Designing a minibinder against a GFA family protein

The target is a GFA family protein from Robiginitomaculaceae, or possibly one domain of it. Its binding site draws on helices, strands and loops, and mixes aromatic side chains with charged ones. The binder has 64 residues in three helices. All structures here are computed, and each effect on binding comes from a calculation rather than an experiment.

Target sequence: MTENETPKVHGHCLCKGIRFTMDAPAYLNACHCDDCRRFGGGPFIGPDFADLSFDADPTLQWYRSSDWAERGFCSRCGSSMFYRIIKNPSKIGVTIGALQDLPNGLSIKTEFFIDRKPDCYVFEGERERLTAEQVFALYPEDEA

Starting binder: NNESQNEDLAMMVYFYLKAAEDLEEMYEYLKEVLKKTPKSNKKRRKRLKHWKRVLKKKIKKQKQ

Folding the sequences together gives this model.
């Protein structure tokens, strides 16, 4: 019965020193920016920023990657897991690599910074693919 | 790294616009960021002015 609450999904780092729960996502985004690729070794693919409930976090550390943002990782196993805006730190971006029970049928709705993606791979399907200049312009502004 | 700063700043503004909450707070915050941005950094200043304009437009729509 899903009438009274949203289904939950669970996530953890490699060593399980970080464990968390969140509402099951409906779709994903992919970020191809340089920092995302350097942080995790590829695009940062995950749902929209969400509230996480941590069941364990003794190894969670945050690296301040800019004046505006932090990236979360496990200090024990090195798993690159999270992104958050410092001004709104309760809303966290999670890489799908950290999710244990990802629902079938999820799709990537938007690719950000597509002009920063290496040309050795492509994600199939139709979706919005935004260049850096389109992101900086906040495209689409109020229209979507 | 200047590019990381710009990308994160844009995503911050994007997040506030998508949530449609606290937009006036973000608008005022960008005014302060613009004040602290050197005039020699013309690219960032142009982006900040654009982001403020988008925010103001969204705020106006919320009041209609």
């Amino acid at each position: 019965m899903t009438e009274n609450e949203t289904p939950k999904v669970h996530g953890h780092c490699l060593c399980k020193g970080i464990r968390f729960t969140m509402d099951a996502p409906a779709y994903l985004n992919a970020c191809h920016c340089d920092d995302c690729r350097r942080f995790g070794g590829g695009p940062f693919i995950g749902p929209d920023f969400a509230d996480l409930s941590f069941d364990a976090d003794p190894t969670l550390q945050w690296y301040r990657s800019s004046d505006w943002a932090e990236r979360g990782f496990c200090s024990r196993c090195g798993s690159s897991m999270f992104y958050r805006i410092i001004k709104n730190p309760s809303k966290i971006g999670v890489t799908i690599g950290a999710l244990q029970d990802l629902p079938n049928g999820l799709s990537i709705k938007t690719e950000f910074f597509i002009d920063r993606k290496p040309d050795c791979y492509v994600f199939e399907g139709e979706r919005e693919r935004l260049t850096a200049e389109q992101v900086f312009a906040l495209y689409p502004e109020d229209e979507a | 790294n200047n590019e990381s700063q710009n990308e994160d700043l844009a995503m911050m503004v994007y997040f506030y616009l998508k949530a449609a909450e606290d937009l006036e707070e973000m608008y005022e915050y960008l005014k302060e960021v613009l004040k602290k941005t050197p005039k020699s950094n013309k690219k960032r200043r142009k982006r900040l002015k654009h982001w403020k304009r988008v925010l103001k437009k969204k705020i106006k729509k919320q009041k209609q």

Replacements are always in the binder. Each mutant is made from, and compared with, the parent sequence, meaning the best design so far.

We begin with phenylalanine in place of Met12, tyrosine in place of Val54 and arginine in place of Lys57. Met12 lies against target Trp68 and Ile85, Val54 meets target Leu138, and Lys57 has no steady partner. The predicted complex seems far more loosely bound. The mutant cannot be placed reliably; the new rings may be too bulky.

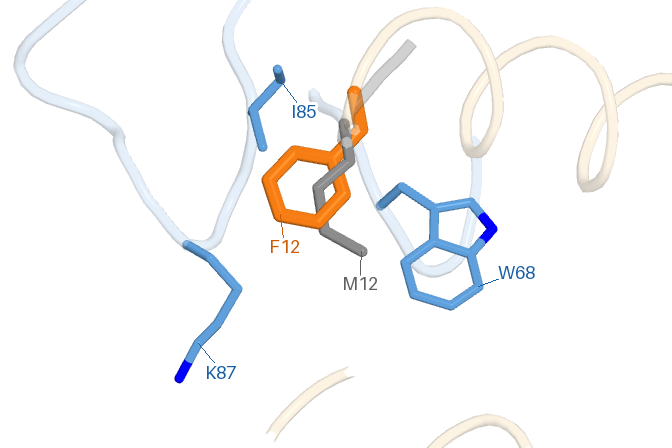
Phenylalanine in place of Met12 near target Trp68, Ile85 and Lys87, with the old side chain gray, the new one orange and target residues blue. Each close-up shows one of several predicted models, with close polar atoms joined by dashes; the discussion ignores those that don't recur across predictions.

Next come tryptophan in place of Leu9, isoleucine in place of Phe15 and lysine in place of Tyr16. Leu9 touches target Trp68, Phe15 touches target Phe49, and Tyr16 grazes target Lys87 and Asn88. On this prediction, binding would be much weaker. No dependable arrangement emerges, and we cannot single out a cause.

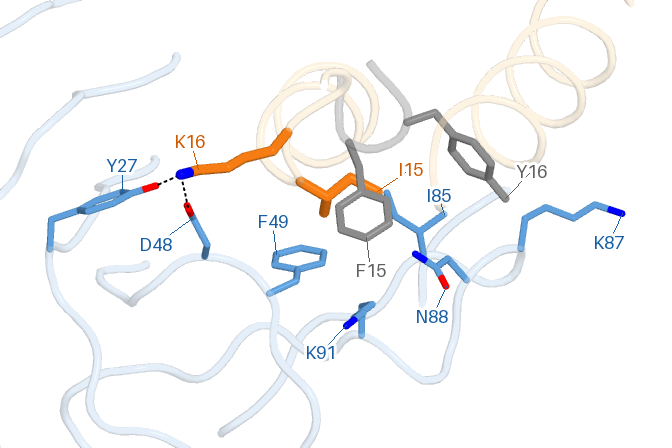
Isoleucine in place of Phe15 and lysine in place of Tyr16, near target Phe49, Lys87 and Asn88.

The binder is now altered by aspartate in place of Asn6, methionine in place of Glu7 and alanine in place of Met11. Asn6 touches target Phe136, Glu7 meets target Phe113 and Phe136 and forms a salt bridge with Arg116, and Met11 skims target Tyr83 and Val135. The modelled grip tightens. Asp6 keeps its contact, while Met7 keeps both rings and trades the salt bridge for target Cys33. A nonpolar residue may suit this pocket, though the three replacements share the credit. All are carried forward.

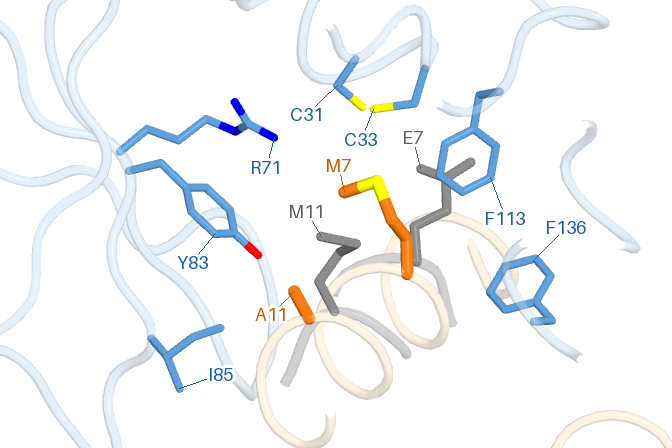
Methionine in place of Glu7 and alanine in place of Met11, near target Cys33, Tyr83, Phe113 and Phe136.

Consider arginine in place of Gln5, valine in place of Leu9 and methionine in place of Val54. Gln5 touches target Ser66 and Trp68 and hydrogen-bonds to the Asp67 backbone; Leu9 meets target Trp68, and Val54 now meets target Tyr139. The predicted verdict is greatly reduced binding. Arg5 pairs with target Asp35 but leaves Trp68, and binder Glu3 loses target Arg116 and Phe136. The new salt bridge apparently cannot offset these losses.

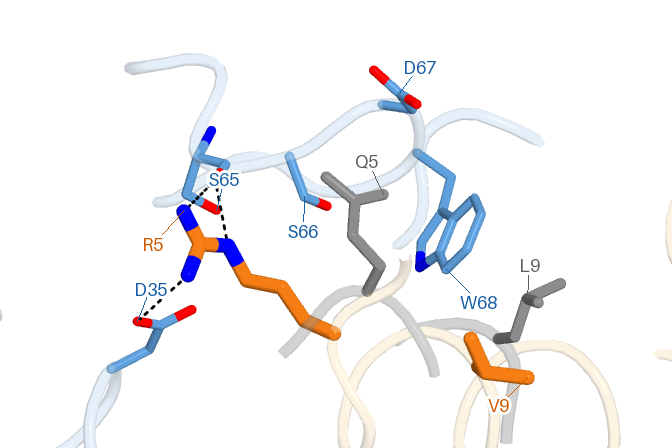
Arginine in place of Gln5 and valine in place of Leu9, near target Asp35, Ser66 and Trp68.

Take phenylalanine in place of Gln5 alone, beside target Ser66, Asp67 and Trp68. The model suggests much lower affinity, and the binder's position becomes uncertain. A rigid ring cannot make glutamine's hydrogen bond and may fit poorly here.

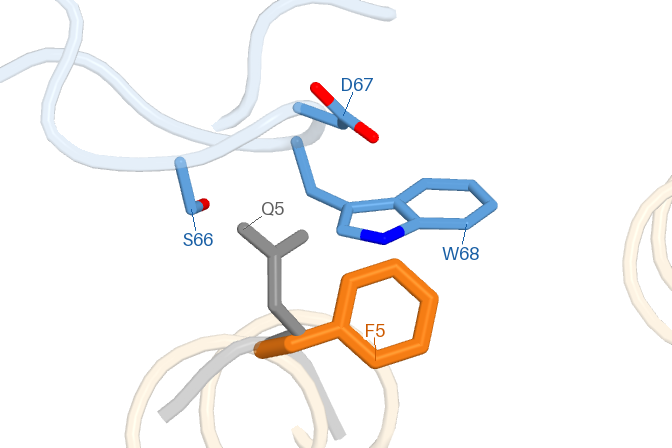
Phenylalanine in place of Gln5, near target Ser66, Asp67 and Trp68.

Another mutant has valine in place of Asp6, which rests on target Phe136. Against the parent sequence, the computed outcome is a large loss, with no trustworthy placement. Valine's branching near the backbone may unsettle the start of the first helix.

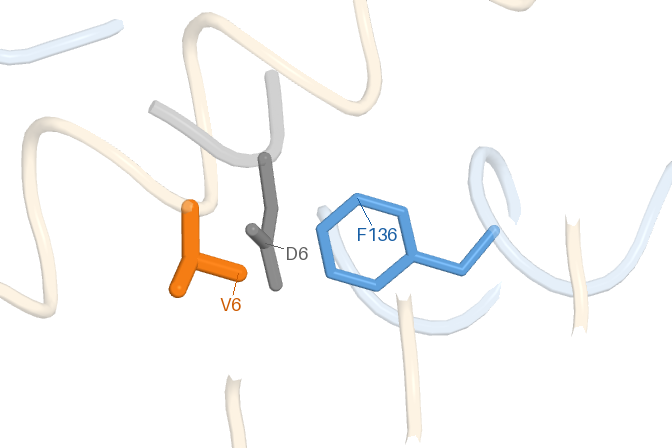
Valine in place of Asp6, beside target Phe136.

Now take alanine in place of Met7, which touches target Cys33, Phe113 and Phe136. The modelled complex seems more tightly bound. Ala7 keeps only Phe113, so added contact is not the explanation; a small, helix-favoring residue may seat more easily. This becomes the parent sequence.

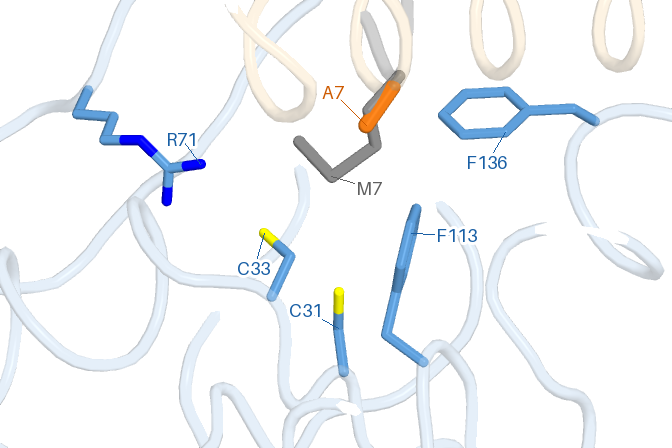
Alanine in place of Met7, near target Cys33, Phe113 and Phe136.

We turn to isoleucine in place of both Gln5 and Val13, with arginine in place of Tyr16. Gln5 meets target Ser66, while Val13 and Tyr16 only brush target Leu138 and Lys87, respectively. Binding is predicted to be far weaker, and no clear docking results. Losing Gln5 is a plausible cause, given the earlier mutants there.

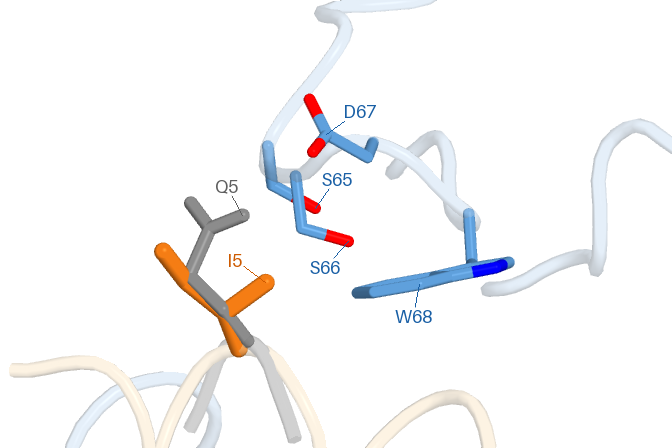
Isoleucine in place of Gln5, near target Ser66, Asp67 and Trp68.

The binder next receives phenylalanine in place of Tyr29, serine in place of Arg44 and tyrosine in place of Lys61. Tyr29 hydrogen-bonds to target Trp68 and touches Lys87, Arg44 lies against that tryptophan, and Lys61 grazes the target's C-terminus. The predicted grip loosens sharply. The placement is unreliable, perhaps because two partners of Trp68 change at once.

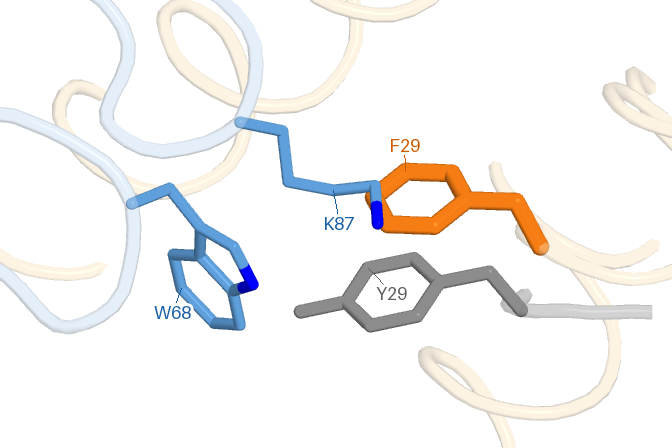
Phenylalanine in place of Tyr29, overlaid on the parent's pose near target Trp68 and Lys87.

Look at glutamate in place of Arg44, the third helix's contact with target Trp68. The prediction calls for much reduced binding and finds no convincing arrangement. An aromatic face attracts positive charge, so reversing the charge could be costly.

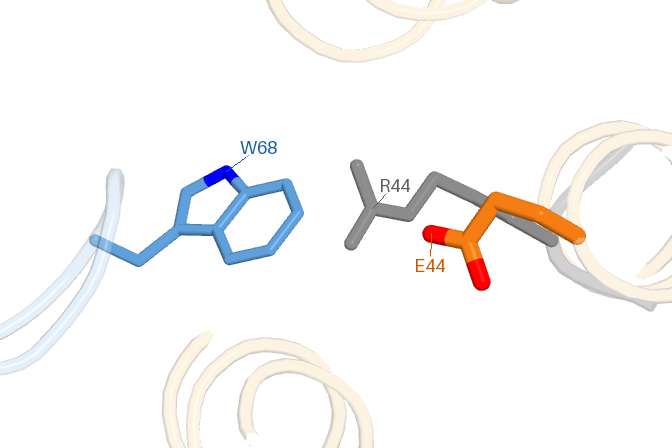
Glutamate in place of Arg44, beside target Trp68.

The next mutant has glutamate in place of both Ala7 and Asp8, and phenylalanine in place of Tyr29. Ala7 touches target Phe113, Asp8 hydrogen-bonds to target Ser66 and Tyr83, and Tyr29 to target Trp68. The model puts affinity lower than before. The binder shifts: Glu7 pairs with target Arg116 as binder Glu3 lets go of it, Glu8 keeps its hydrogen bonds but packs less, and Phe29 loses the bond to Trp68. The longer acids may displace the helix.

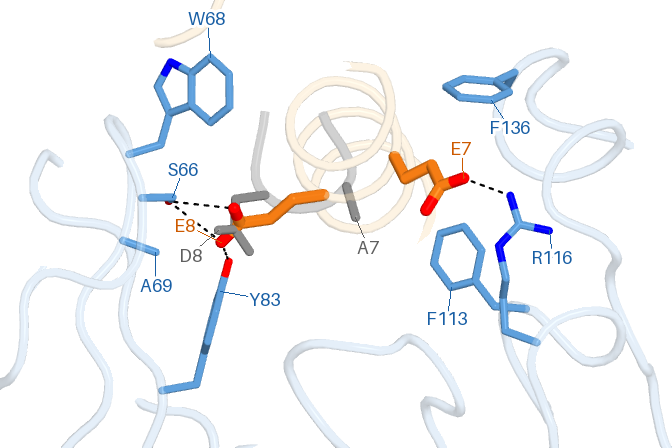
Glutamate in place of Ala7 and Asp8, near target Ser66, Tyr83, Phe113 and Arg116.

We also examine tyrosine in place of Arg44, against target Trp68. The expected outcome is a large loss. Tyr44 hydrogen-bonds to the tryptophan, but the binder moves and its Tyr29 loses that same partner. Arginine's charge and flexibility may both matter.

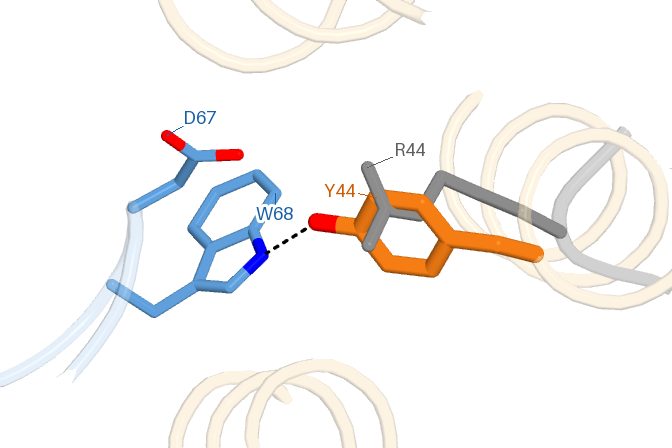
Tyrosine in place of Arg44, near target Asp67 and Trp68.

Now consider leucine in place of Phe15, which touches target Phe49, Asn88 and Lys91. The computed complex seems more tightly bound. Leu15 exchanges Lys91 for target Ile85, binder Ala11 also settles on Ile85, and binder Tyr14 gains a hydrogen bond to target Asp48. The smaller hydrophobic residue probably lets the helix sit closer. This replacement is carried forward.

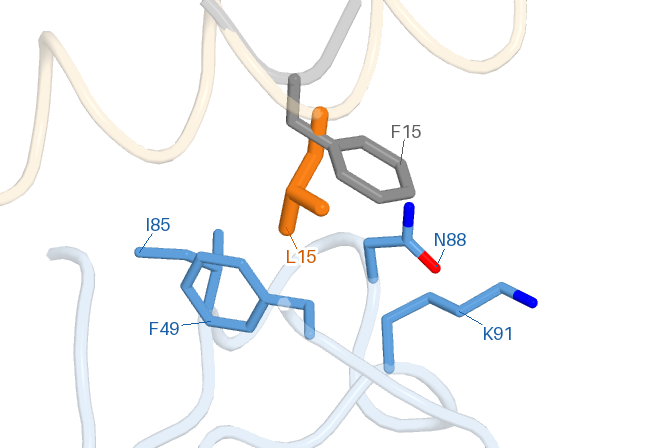
Leucine in place of Phe15, near target Phe49, Ile85, Asn88 and Lys91.

Next is arginine in place of Ser4, which hydrogen-bonds to target Asp35. On this prediction, binding would be weaker. Arg4 forms a salt bridge with Asp35, but binder Glu3 leaves target Phe113. The long side chain may pay more in lost freedom than it gains from charge pairing.

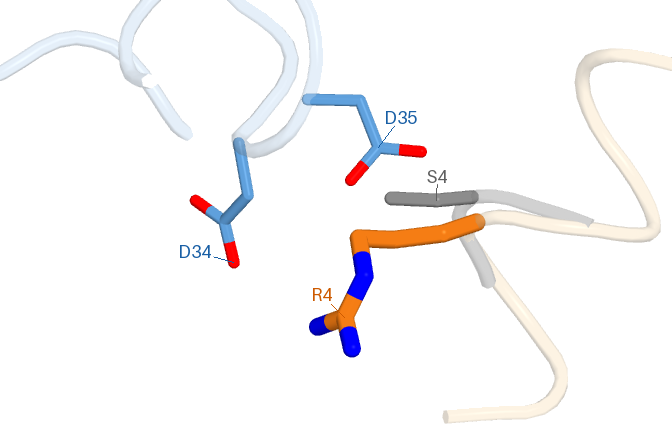
Arginine in place of Ser4, near target Asp34 and Asp35.

The binder is then altered by asparagine in place of Asp6, against target Phe136, restoring the starting residue. Its modelled grip is greatly loosened, and its position is in doubt. Since the two have similar shapes, charge probably matters in this parent sequence, perhaps by stabilizing the helix's N-terminal end.

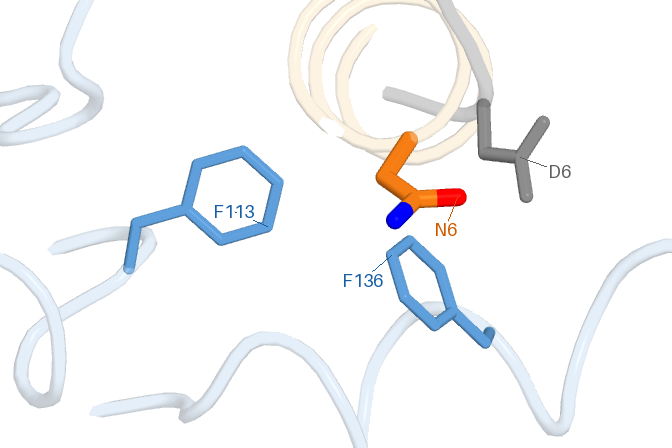
Asparagine in place of Asp6, near target Phe113 and Phe136.

Take glutamine in place of Asp8, which hydrogen-bonds to target Ser66 and Tyr83 despite sitting near the like-charged target Asp35. The predicted verdict is much reduced binding. The binder shifts, and Gln8 gives up both bonds for one to target Arg71. Those bonds seem worth more than relief from repulsion.

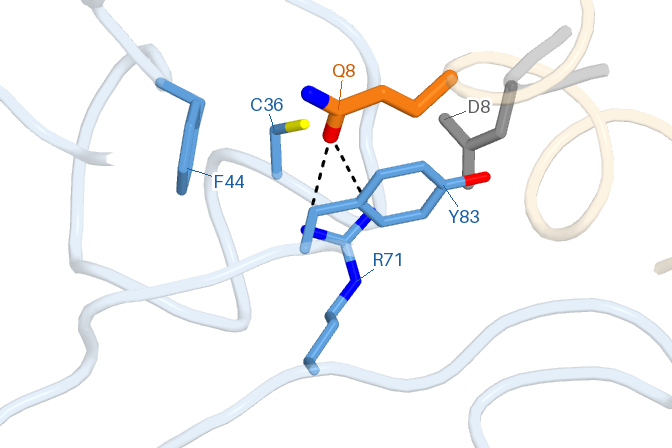
Glutamine in place of Asp8 near target Arg71 and Tyr83, with the parent overlaid on the mutant's pose.

Another mutant combines glutamate in place of Asp6, threonine in place of Leu17 and aspartate in place of Glu25. Asp6 meets target Phe136, Leu17 meets target Tyr139, and Glu25 skims target Lys87. The model suggests far lower affinity. Glu6 keeps its contact, but Thr17 and binder Tyr14 both leave Tyr139, and Asp25 has no steady partner. Lost hydrophobic packing may contribute.

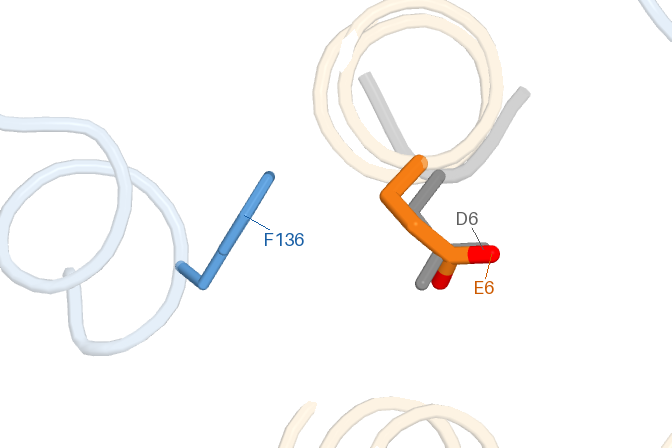
Glutamate in place of Asp6, beside target Phe136.

Consider glutamate in place of Asp8, arginine in place of Tyr14 and phenylalanine in place of Met26. Asp8 bonds to target Ser66 and Tyr83; Tyr14 bonds to target Asp48 and lies against Phe49 and Tyr139; Met26 grazes target Lys87. The computed outcome is a loss. Glu8 trades Tyr83 for target Ser65, Arg14 turns toward target Val135 and Leu138, and Phe26 finds no lasting contact. Giving up Tyr83 and Asp48 probably costs more than the new contacts return.

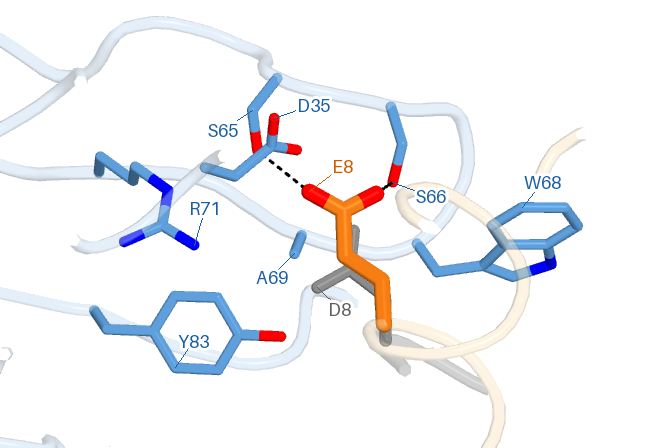
Glutamate in place of Asp8, near target Ser65, Ser66 and Tyr83.

We come to isoleucine in place of Met12, which touches target Trp68, Ile85 and Lys87. The predicted complex seems far more loosely bound. Ile12 keeps these partners, yet binder Ala11 leaves Ile85 and binder Tyr14 leaves target Asp48. A stiffer, branched side chain may keep the helix from settling.

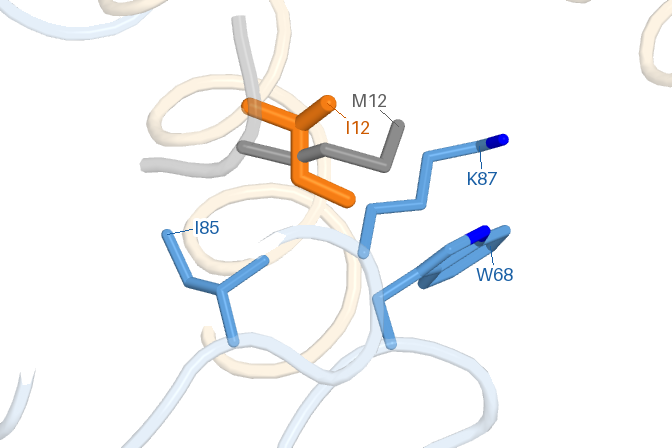
Isoleucine in place of Met12, near target Trp68, Ile85 and Lys87.

The best design overall has aspartate in place of Asn6, alanine in place of both Glu7 and Met11, and leucine in place of Phe15. It is predicted to bind far better than the starting binder, with a confidently modelled interface.

Final binder: NNESQDADLAAMVYLYLKAAEDLEEMYEYLKEVLKKTPKSNKKRRKRLKHWKRVLKKKIKKQKQ

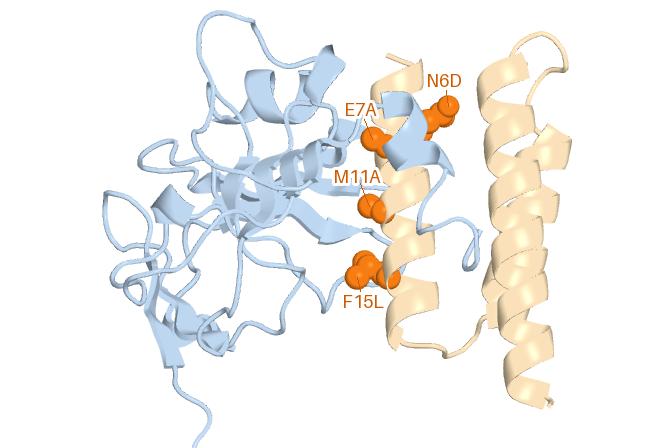
The final complex, with the target pale blue, the binder pale orange and side chains that differ from the start as orange spheres.

The predictions favor an interface carried mainly by the binder's first helix. They favor short acids at position 6, against target Phe136, and position 8, bonded to target Ser66 and Tyr83, along with serine at 4 for target Asp35. Alanine suits position 7 by target Phe113 and accompanies it at 11, though that replacement is never tested alone. Flexible methionine at 12 and leucine at 15 cover target Ile85, while binder Tyr14 reaches target Asp48. Target Trp68 is best served by keeping binder Gln5, Met12 and Arg44, and probably Leu9 and Tyr29. The predictions disfavor a ring at 5, branching next to the backbone at 6 or 12, neutralizing either short acid, and lengthening side chains just to gain a salt bridge.